Design review of a minibinder against a gammaproteobacterial host attachment protein

The target is a host attachment protein from Gammaproteobacteria, or possibly one domain of it. The site spans an exposed strand edge, the loop after it and the face of a neighboring helix.

Target sequence: MTIWVVAADAARARIFSADTPQGGLREVTDLVHPESRAHARDAASDEPGTTFDRMGQGQHSMGKKVEPKDEEALRFAKELATMLDSARTAGQYDRLYVVASPRFLGVLRDALGESTRKLVAADIDKNLVAHKVEEIRAHLPARL

The starting binder has 90 residues and is the first template, the design against which candidates are compared until one improves on it.

Starting sequence: QESPFDIVRNFLLKYRDIRVMINNFPDGTIVLSVKMKSSDDQKEKFEKEFEKYAKKYGLKGYIIFSNSLEEYLKYQSLLLKLVDKYKKNQ

Co-folded model of the target and the binder:
Amino acid sequence: MTIWVVAADAARARIFSADTPQGGLREVTDLVHPESRAHARDAASDEPGTTFDRMGQGQHSMGKKVEPKDEEALRFAKELATMLDSARTAGQYDRLYVVASPRFLGVLRDALGESTRKLVAADIDKNLVAHKVEEIRAHLPARL
Amino acid sequence: QESPFDIVRNFLLKYRDIRVMINNFPDGTIVLSVKMKSSDDQKEKFEKEFEKYAKKYGLKGYIIFSNSLEEYLKYQSLLLKLVDKYKKNQ
Repeated sequence: MTIWVVAADAARARIFSADTPQGGLREVTDLVHPESRAHARDAASDEPGTTFDRMGQGQHSMGKKVEPKDEEALRFAKELATMLDSARTAGQYDRLYVVASPRFLGVLRDALGESTRKLVAADIDKNLVAHKVEEIRAHLPARL
Repeated sequence: QESPFDIVRNFLLKYRDIRVMINNFPDGTIVLSVKMKSSDDQKEKFEKEFEKYAKKYGLKGYIIFSNSLEEYLKYQSLLLKLVDKYKKNQ
């Protein structure tokens, strides 16, 4: 049994393999698709009196207009899903764990093929992509 | 410090509007698959900077540039299969 763990956010994905259900993670590949930092909201420069959830402001308002950085995040999620679907078909993994923020996790799961979605054993609703591999492993079940 | 992935990720921190897949083969070879909207001169500069950086950390690396998203996705799939095949032949 080959187990993969994918830790991702809108800008990058790290793919790990576990050789045993109790073992550590070995990094297999990284995808880096950095979002422009000029598009990110800077918390230190908050608009007067408010800090908006990106999902509650630009994504949900009138006619569902998608800002360029959100469009790139959706595109990246589709690219990642396509890669995971292809790798499943090629027999490269038998079980999948996904680690991502709730918003990105939802977009990624929607983009996955049905057969691949069935191999997702668990989701971890945290953005841990920048964390050390040992910390990522610690947020996963002791037995994968 | 660490893994070859950490080393390469640190190199990539200063770049924007770039897509990179980092592959580490069991023999220690690093292959980057890169899509960037840049002139040939800028791609050559990127390659020279990466080679210099990688050598500083004792890594041997190669770069494959893609000119379209379709080509990038093709290399992404191919490289992932090659890494897997290389691992199984150990």

Its first strand pairs with the target's strand at Asp30 and Val32. Its first helix lies over the target's Glu27 to Val32, and its third helix runs along the target helix bearing Glu79 and Met83. All structures and binding effects here are computed and would need confirming by experiment.

In this binder, changing glutamine 76 to histidine in the third helix is predicted to reduce binding. The glutamine rests against the target's Leu31 and Met83, while the ring reaches only Met83. The binder's Leu73 and Leu80 also lose contacts, suggesting that the helix settles differently.

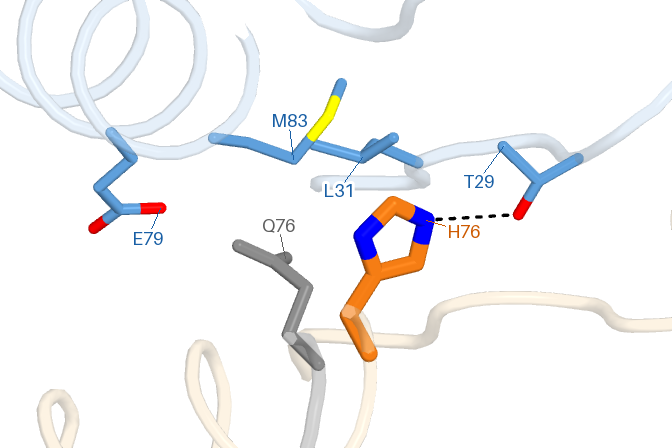
Glutamine 76 to histidine near the target's Leu31 and Met83, with the old side chain gray, the new one orange and target residues blue. Here and below, any dashes link polar atoms that lie close in one sampled model; only those that persist from model to model count as bonds in the text.

With isoleucine 22 changed to arginine, the binder is expected to bind far worse. The isoleucine belongs to the paired strand, making backbone hydrogen bonds to the target's Thr29 and Asp30 and leaning on Asp30. The variant has no reliable modelled placement, so its contacts cannot be read, but a long, charged side chain may disturb the pairing.

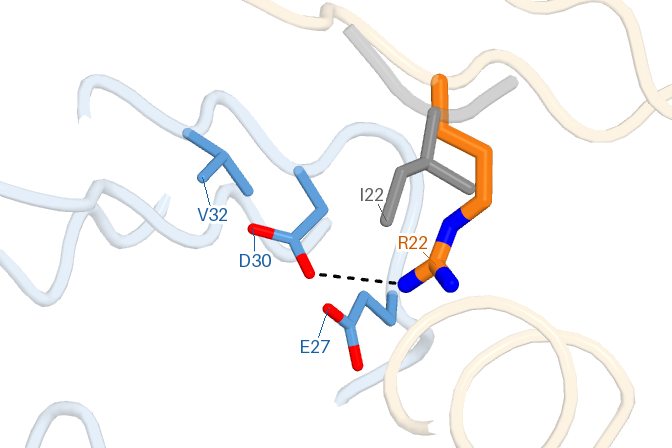
Isoleucine 22 to arginine beside the target's Glu27, Asp30 and Val32.

For the candidate changing leucine 12 to methionine and arginine 16 to tyrosine, predicted binding strength shrinks sharply. Leu12, in the binder's first helix, sits against the target's Val32, which methionine only grazes. In the following binder loop, the arginine skims the target's Glu35 and Ser36, and the tyrosine skims Pro34. Looser hydrophobic contact at Val32 is a possible cause, though neither substitution is tested alone.

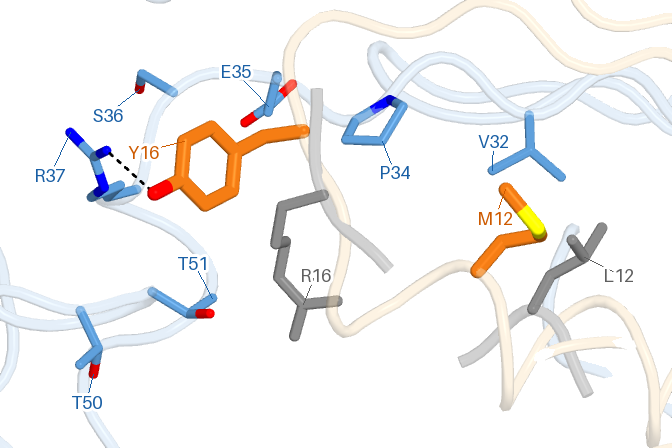
Leucine 12 to methionine and arginine 16 to tyrosine near the target's Val32, Pro34, Glu35 and Ser36.

Changing isoleucine 22 to leucine reduces predicted binding. Leucine keeps the backbone bonds and the contact with the target's Asp30, but the binder's Arg9 loses its salt bridge to the target's Glu27. Isoleucine branches close to the backbone and suits strands, which may be why neither leucine nor arginine replaces it well.

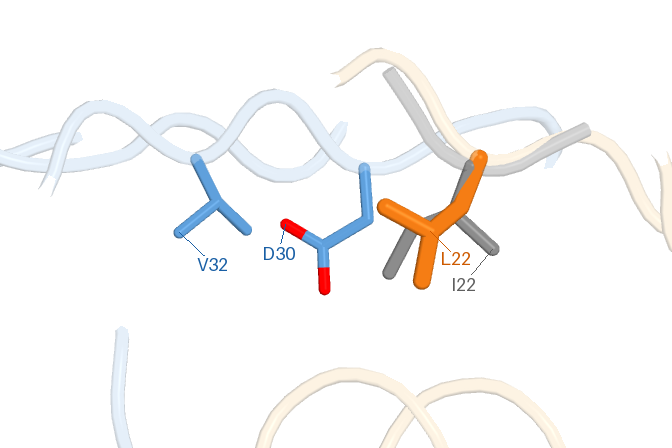
Isoleucine 22 to leucine beside the target's Asp30 and Val32.

With asparagine 23 changed to glutamate, the binder is expected to bind about as well as the template. Both side chains, further along the paired strand, hydrogen-bond to the target's Thr29, and glutamate also lies against it. This may offset the contacts lost by the binder's Gln76 and Leu80. The template keeps asparagine.

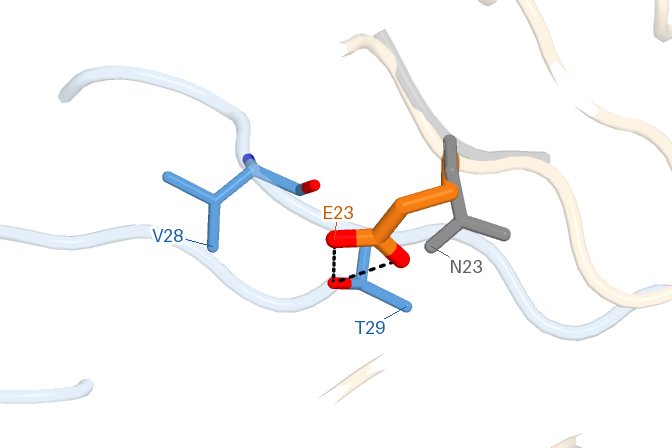
Asparagine 23 to glutamate near the target's Val28 and Thr29.

For the variant changing leucine 73 to glutamate and glutamine 76 to arginine, computed binding strength falls steeply. These third-helix positions originally cover the target's Glu79, Leu31 and Met83, whereas the replacements merely brush its Ser86, Thr82 and Met83. An acid near the target's Glu79 and a charge over its hydrophobic patch could each be responsible.

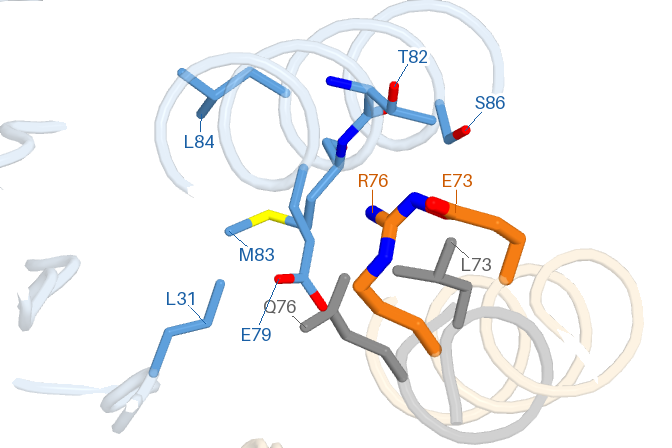
Leucine 73 to glutamate and glutamine 76 to arginine near the target's Leu31, Glu79, Met83 and Ser86.

Changing arginine 16 to glutamine and methionine 21 to isoleucine is predicted to reduce binding greatly. The loop glutamine finds no lasting partner, although the arginine's contacts were already faint. On the strand, methionine spans the target's Thr29 and Leu31, while the shorter isoleucine reaches only Leu31. The binder's Ile18 also leaves the target's Pro34. Lost reach may matter, but the two effects cannot be separated.

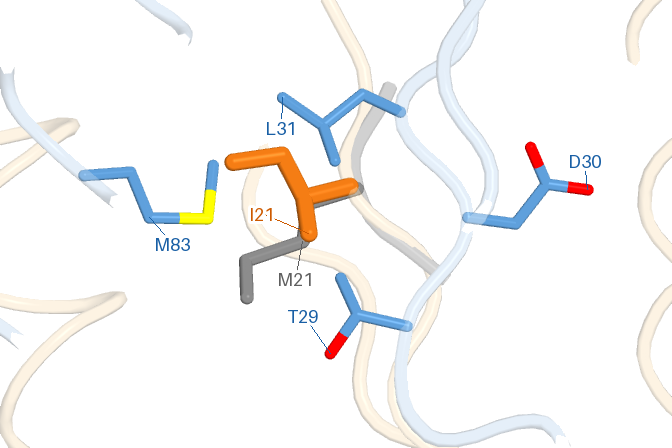
Methionine 21 to isoleucine near the target's Thr29, Leu31 and Met83.

With leucine 80 changed to tryptophan and lysine 81 to leucine, modelled binding stays about the same. Leu80, in the binder's third helix, meets the target's Trp4, Thr29 and Met83. Tryptophan keeps these, adds the target's Ile15 and Ala87, and hydrogen-bonds to Thr29, while position 81 trades the target's Ala90 for Gln92. Losses at the binder's Arg9 and Met21 may cancel the fuller packing, and the template is unchanged.

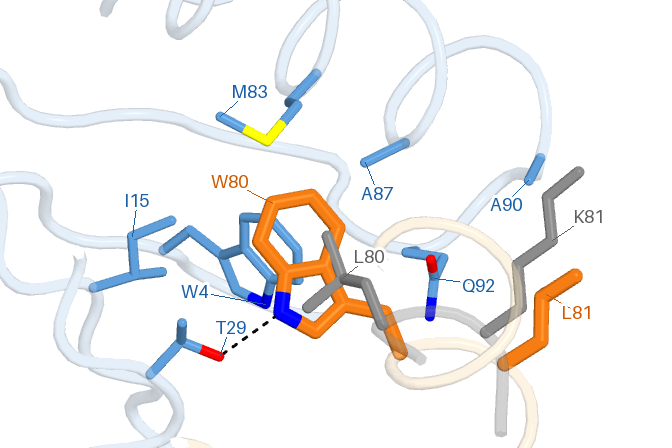
Leucine 80 to tryptophan and lysine 81 to leucine among the target's Trp4, Ile15, Thr29, Met83 and Gln92.

For the candidate changing both leucine 73 and leucine 80 to tyrosine, predicted binding strength shrinks markedly. Position 73 moves from the target's Glu79 to Thr82, and position 80 leaves its Trp4, Thr29 and Met83, touching only Gln92. Since tryptophan can be accommodated at 80, size alone is an unlikely explanation. Tyrosine's shape or hydroxyl, or the substitution at 73, could be the cause.

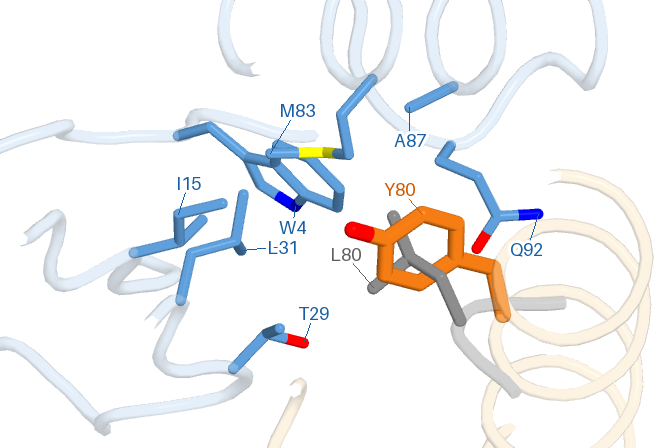
Leucine 80 to tyrosine near the target's Trp4, Thr29, Met83 and Gln92.

In this binder, changing asparagine 23 to histidine lowers predicted binding. The ring hardly reaches the target's Thr29 and loses the hydrogen bond that asparagine and glutamate both make. A rigid ring may be harder to aim at this hydroxyl.

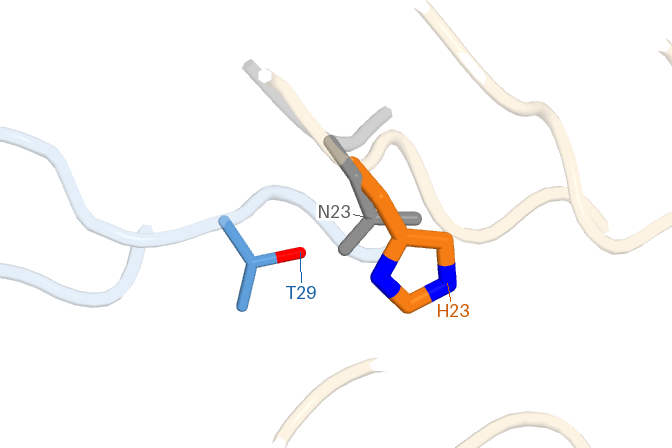
Asparagine 23 to histidine beside the target's Thr29.

With phenylalanine 5 changed to valine, the binder is expected to bind much more weakly. The ring extends from the first helix across the target's Glu27, Val28, Thr29 and Asp30, while valine touches only Asp30. The binder's Arg9 also loses the target's Glu27 and Arg14. This isolated substitution suggests that the strand needs broad nonpolar cover.

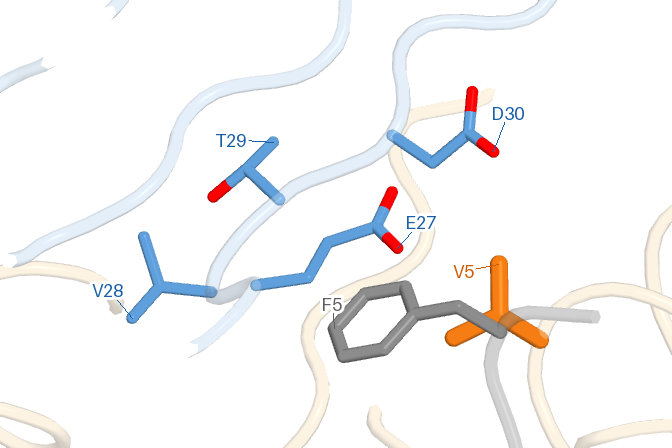
Phenylalanine 5 to valine over the target's Glu27 to Asp30.

For the variant changing arginine 19 to leucine and glutamine 76 to phenylalanine, computed binding strength drops heavily. Arg19, on the binder's first strand, hydrogen-bonds to the target's His33 and forms a salt bridge with its Glu79. Leucine offers only nonpolar contact with the target's Phe76 and Glu79, and the binder's new phenylalanine keeps the target's Met83 but misses Leu31. Either loss could contribute, and a new bridge from the binder's Lys35 to the target's Glu79 does not appear to compensate.

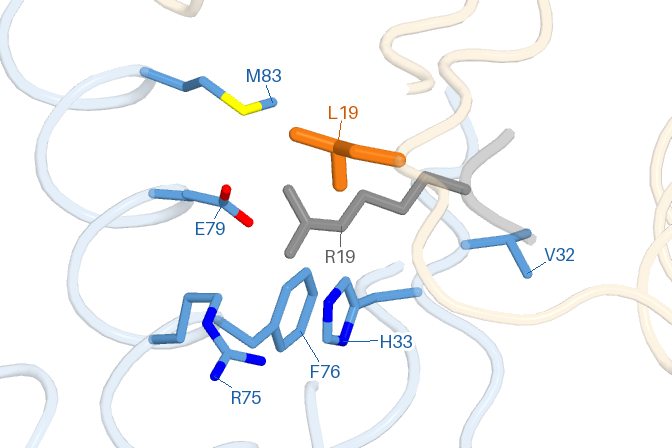
Arginine 19 to leucine near the target's His33, Arg75, Phe76 and Glu79.

Changing lysine 87 to arginine, late in the third helix, boosts predicted binding. Both residues lie against the target's Arg26 despite the like charge, and the lysine's salt bridge to the target's Asp19 disappears. Arginines can stack their flat ends, but the contacts do not explain the gain. This candidate becomes the template.

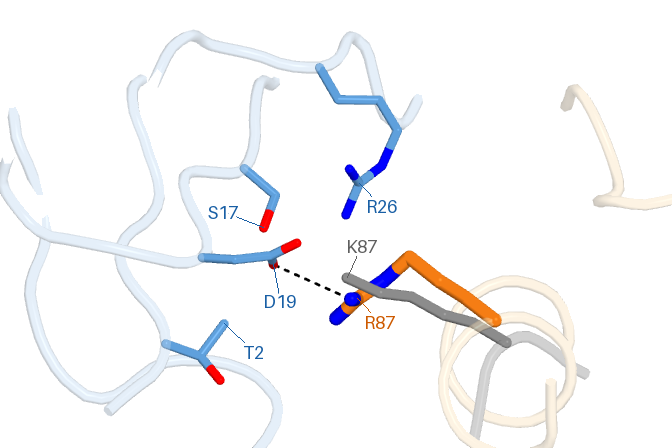
Lysine 87 to arginine near the target's Asp19 and Arg26.

With arginine 9 changed to lysine and lysine 81 to methionine, the binder is expected to match the new template. The first-helix arginine bridges to the target's Glu27 and Asp30, while lysine gives up both and lies against its Arg12 and Val32. Methionine keeps the target's Ala90 and adds Gln92. A new salt bridge from the binder's Asp6 to the target's Arg12 may balance the losses. Neither substitution is kept.

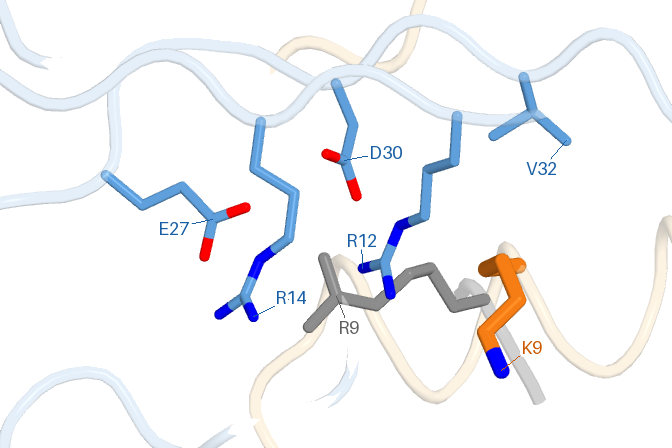
Arginine 9 to lysine among the target's Arg12, Arg14, Glu27, Asp30 and Val32.

For the candidate changing leucine 69 to tyrosine and serine 77 to valine, both in the third helix, predicted binding strength holds about level. The leucine just reaches the target's Glu79, whereas tyrosine rests on its Arg75 and Glu79. Valine replaces a hydrogen bond to the target's Ser86 with nonpolar contact. The added packing brings no clear benefit, and the template stands.

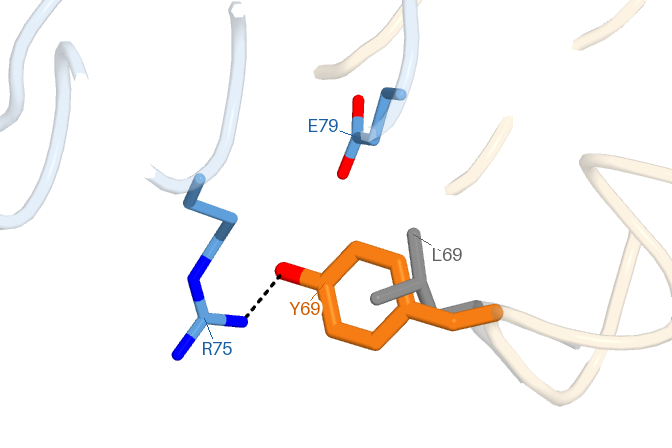
Leucine 69 to tyrosine beside the target's Arg75 and Glu79.

Changing glutamine 76 to histidine together with serine 77 to valine is predicted to boost binding. Histidine now holds both the target's Leu31 and Met83, and valine again rests on its Ser86. The binder's Arg19 and Leu69 gain contact with the target's Glu79, though its Asn23 and Leu80 lose hydrogen bonds. Valine may help seat the ring, but neither substitution earns sole credit: histidine fared worse in the starting design, and valine made no net difference alongside tyrosine 69. Both are carried forward.

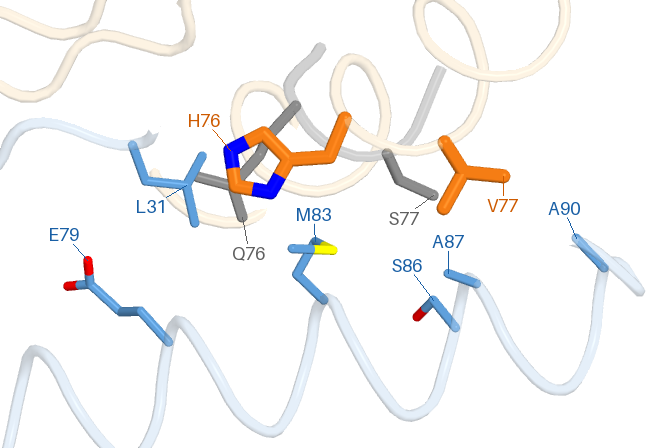
Glutamine 76 to histidine and serine 77 to valine near the target's Leu31, Met83 and Ser86.

The best design overall therefore carries His76, Val77 and Arg87. It is predicted to bind better than the starting design, and its interface is modelled with confidence.

Final sequence: QESPFDIVRNFLLKYRDIRVMINNFPDGTIVLSVKMKSSDDQKEKFEKEFEKYAKKYGLKGYIIFSNSLEEYLKYHVLLLKLVDKYRKNQ

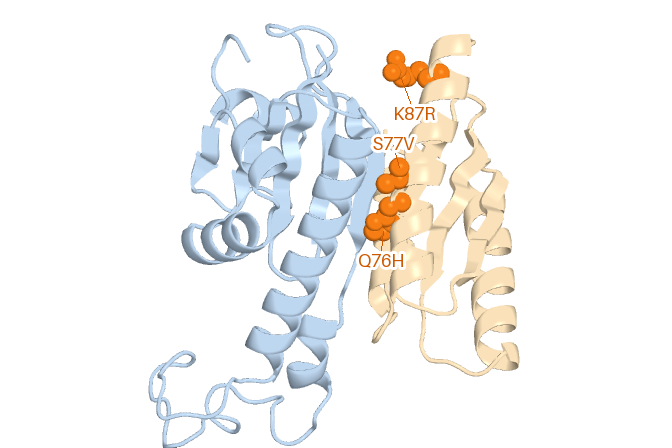
The final complex, with the target pale blue, the binder pale orange and side chains that differ from the start as orange spheres.

Against this target, the predictions favor a strand paired with the target's Thr29 to Val32, with isoleucine at binder position 22 and a broad ring at 5 covering the strand. They favor histidine 76 with valine 77 over the target's Leu31, Met83 and Ser86, and arginine 87 beside its Arg26. Paired substitutions suggest, less firmly, keeping nonpolar side chains at binder positions 12, 21, 73 and 80, and arginine 19 facing the target's Glu79. Positions 9, 69 and 81 appear more tolerant, and 23 accepts asparagine or glutamate. The predictions argue against shrinking position 5, leucine or arginine at 22, histidine at 23, and charges or tyrosines in the pairs tried along the third helix.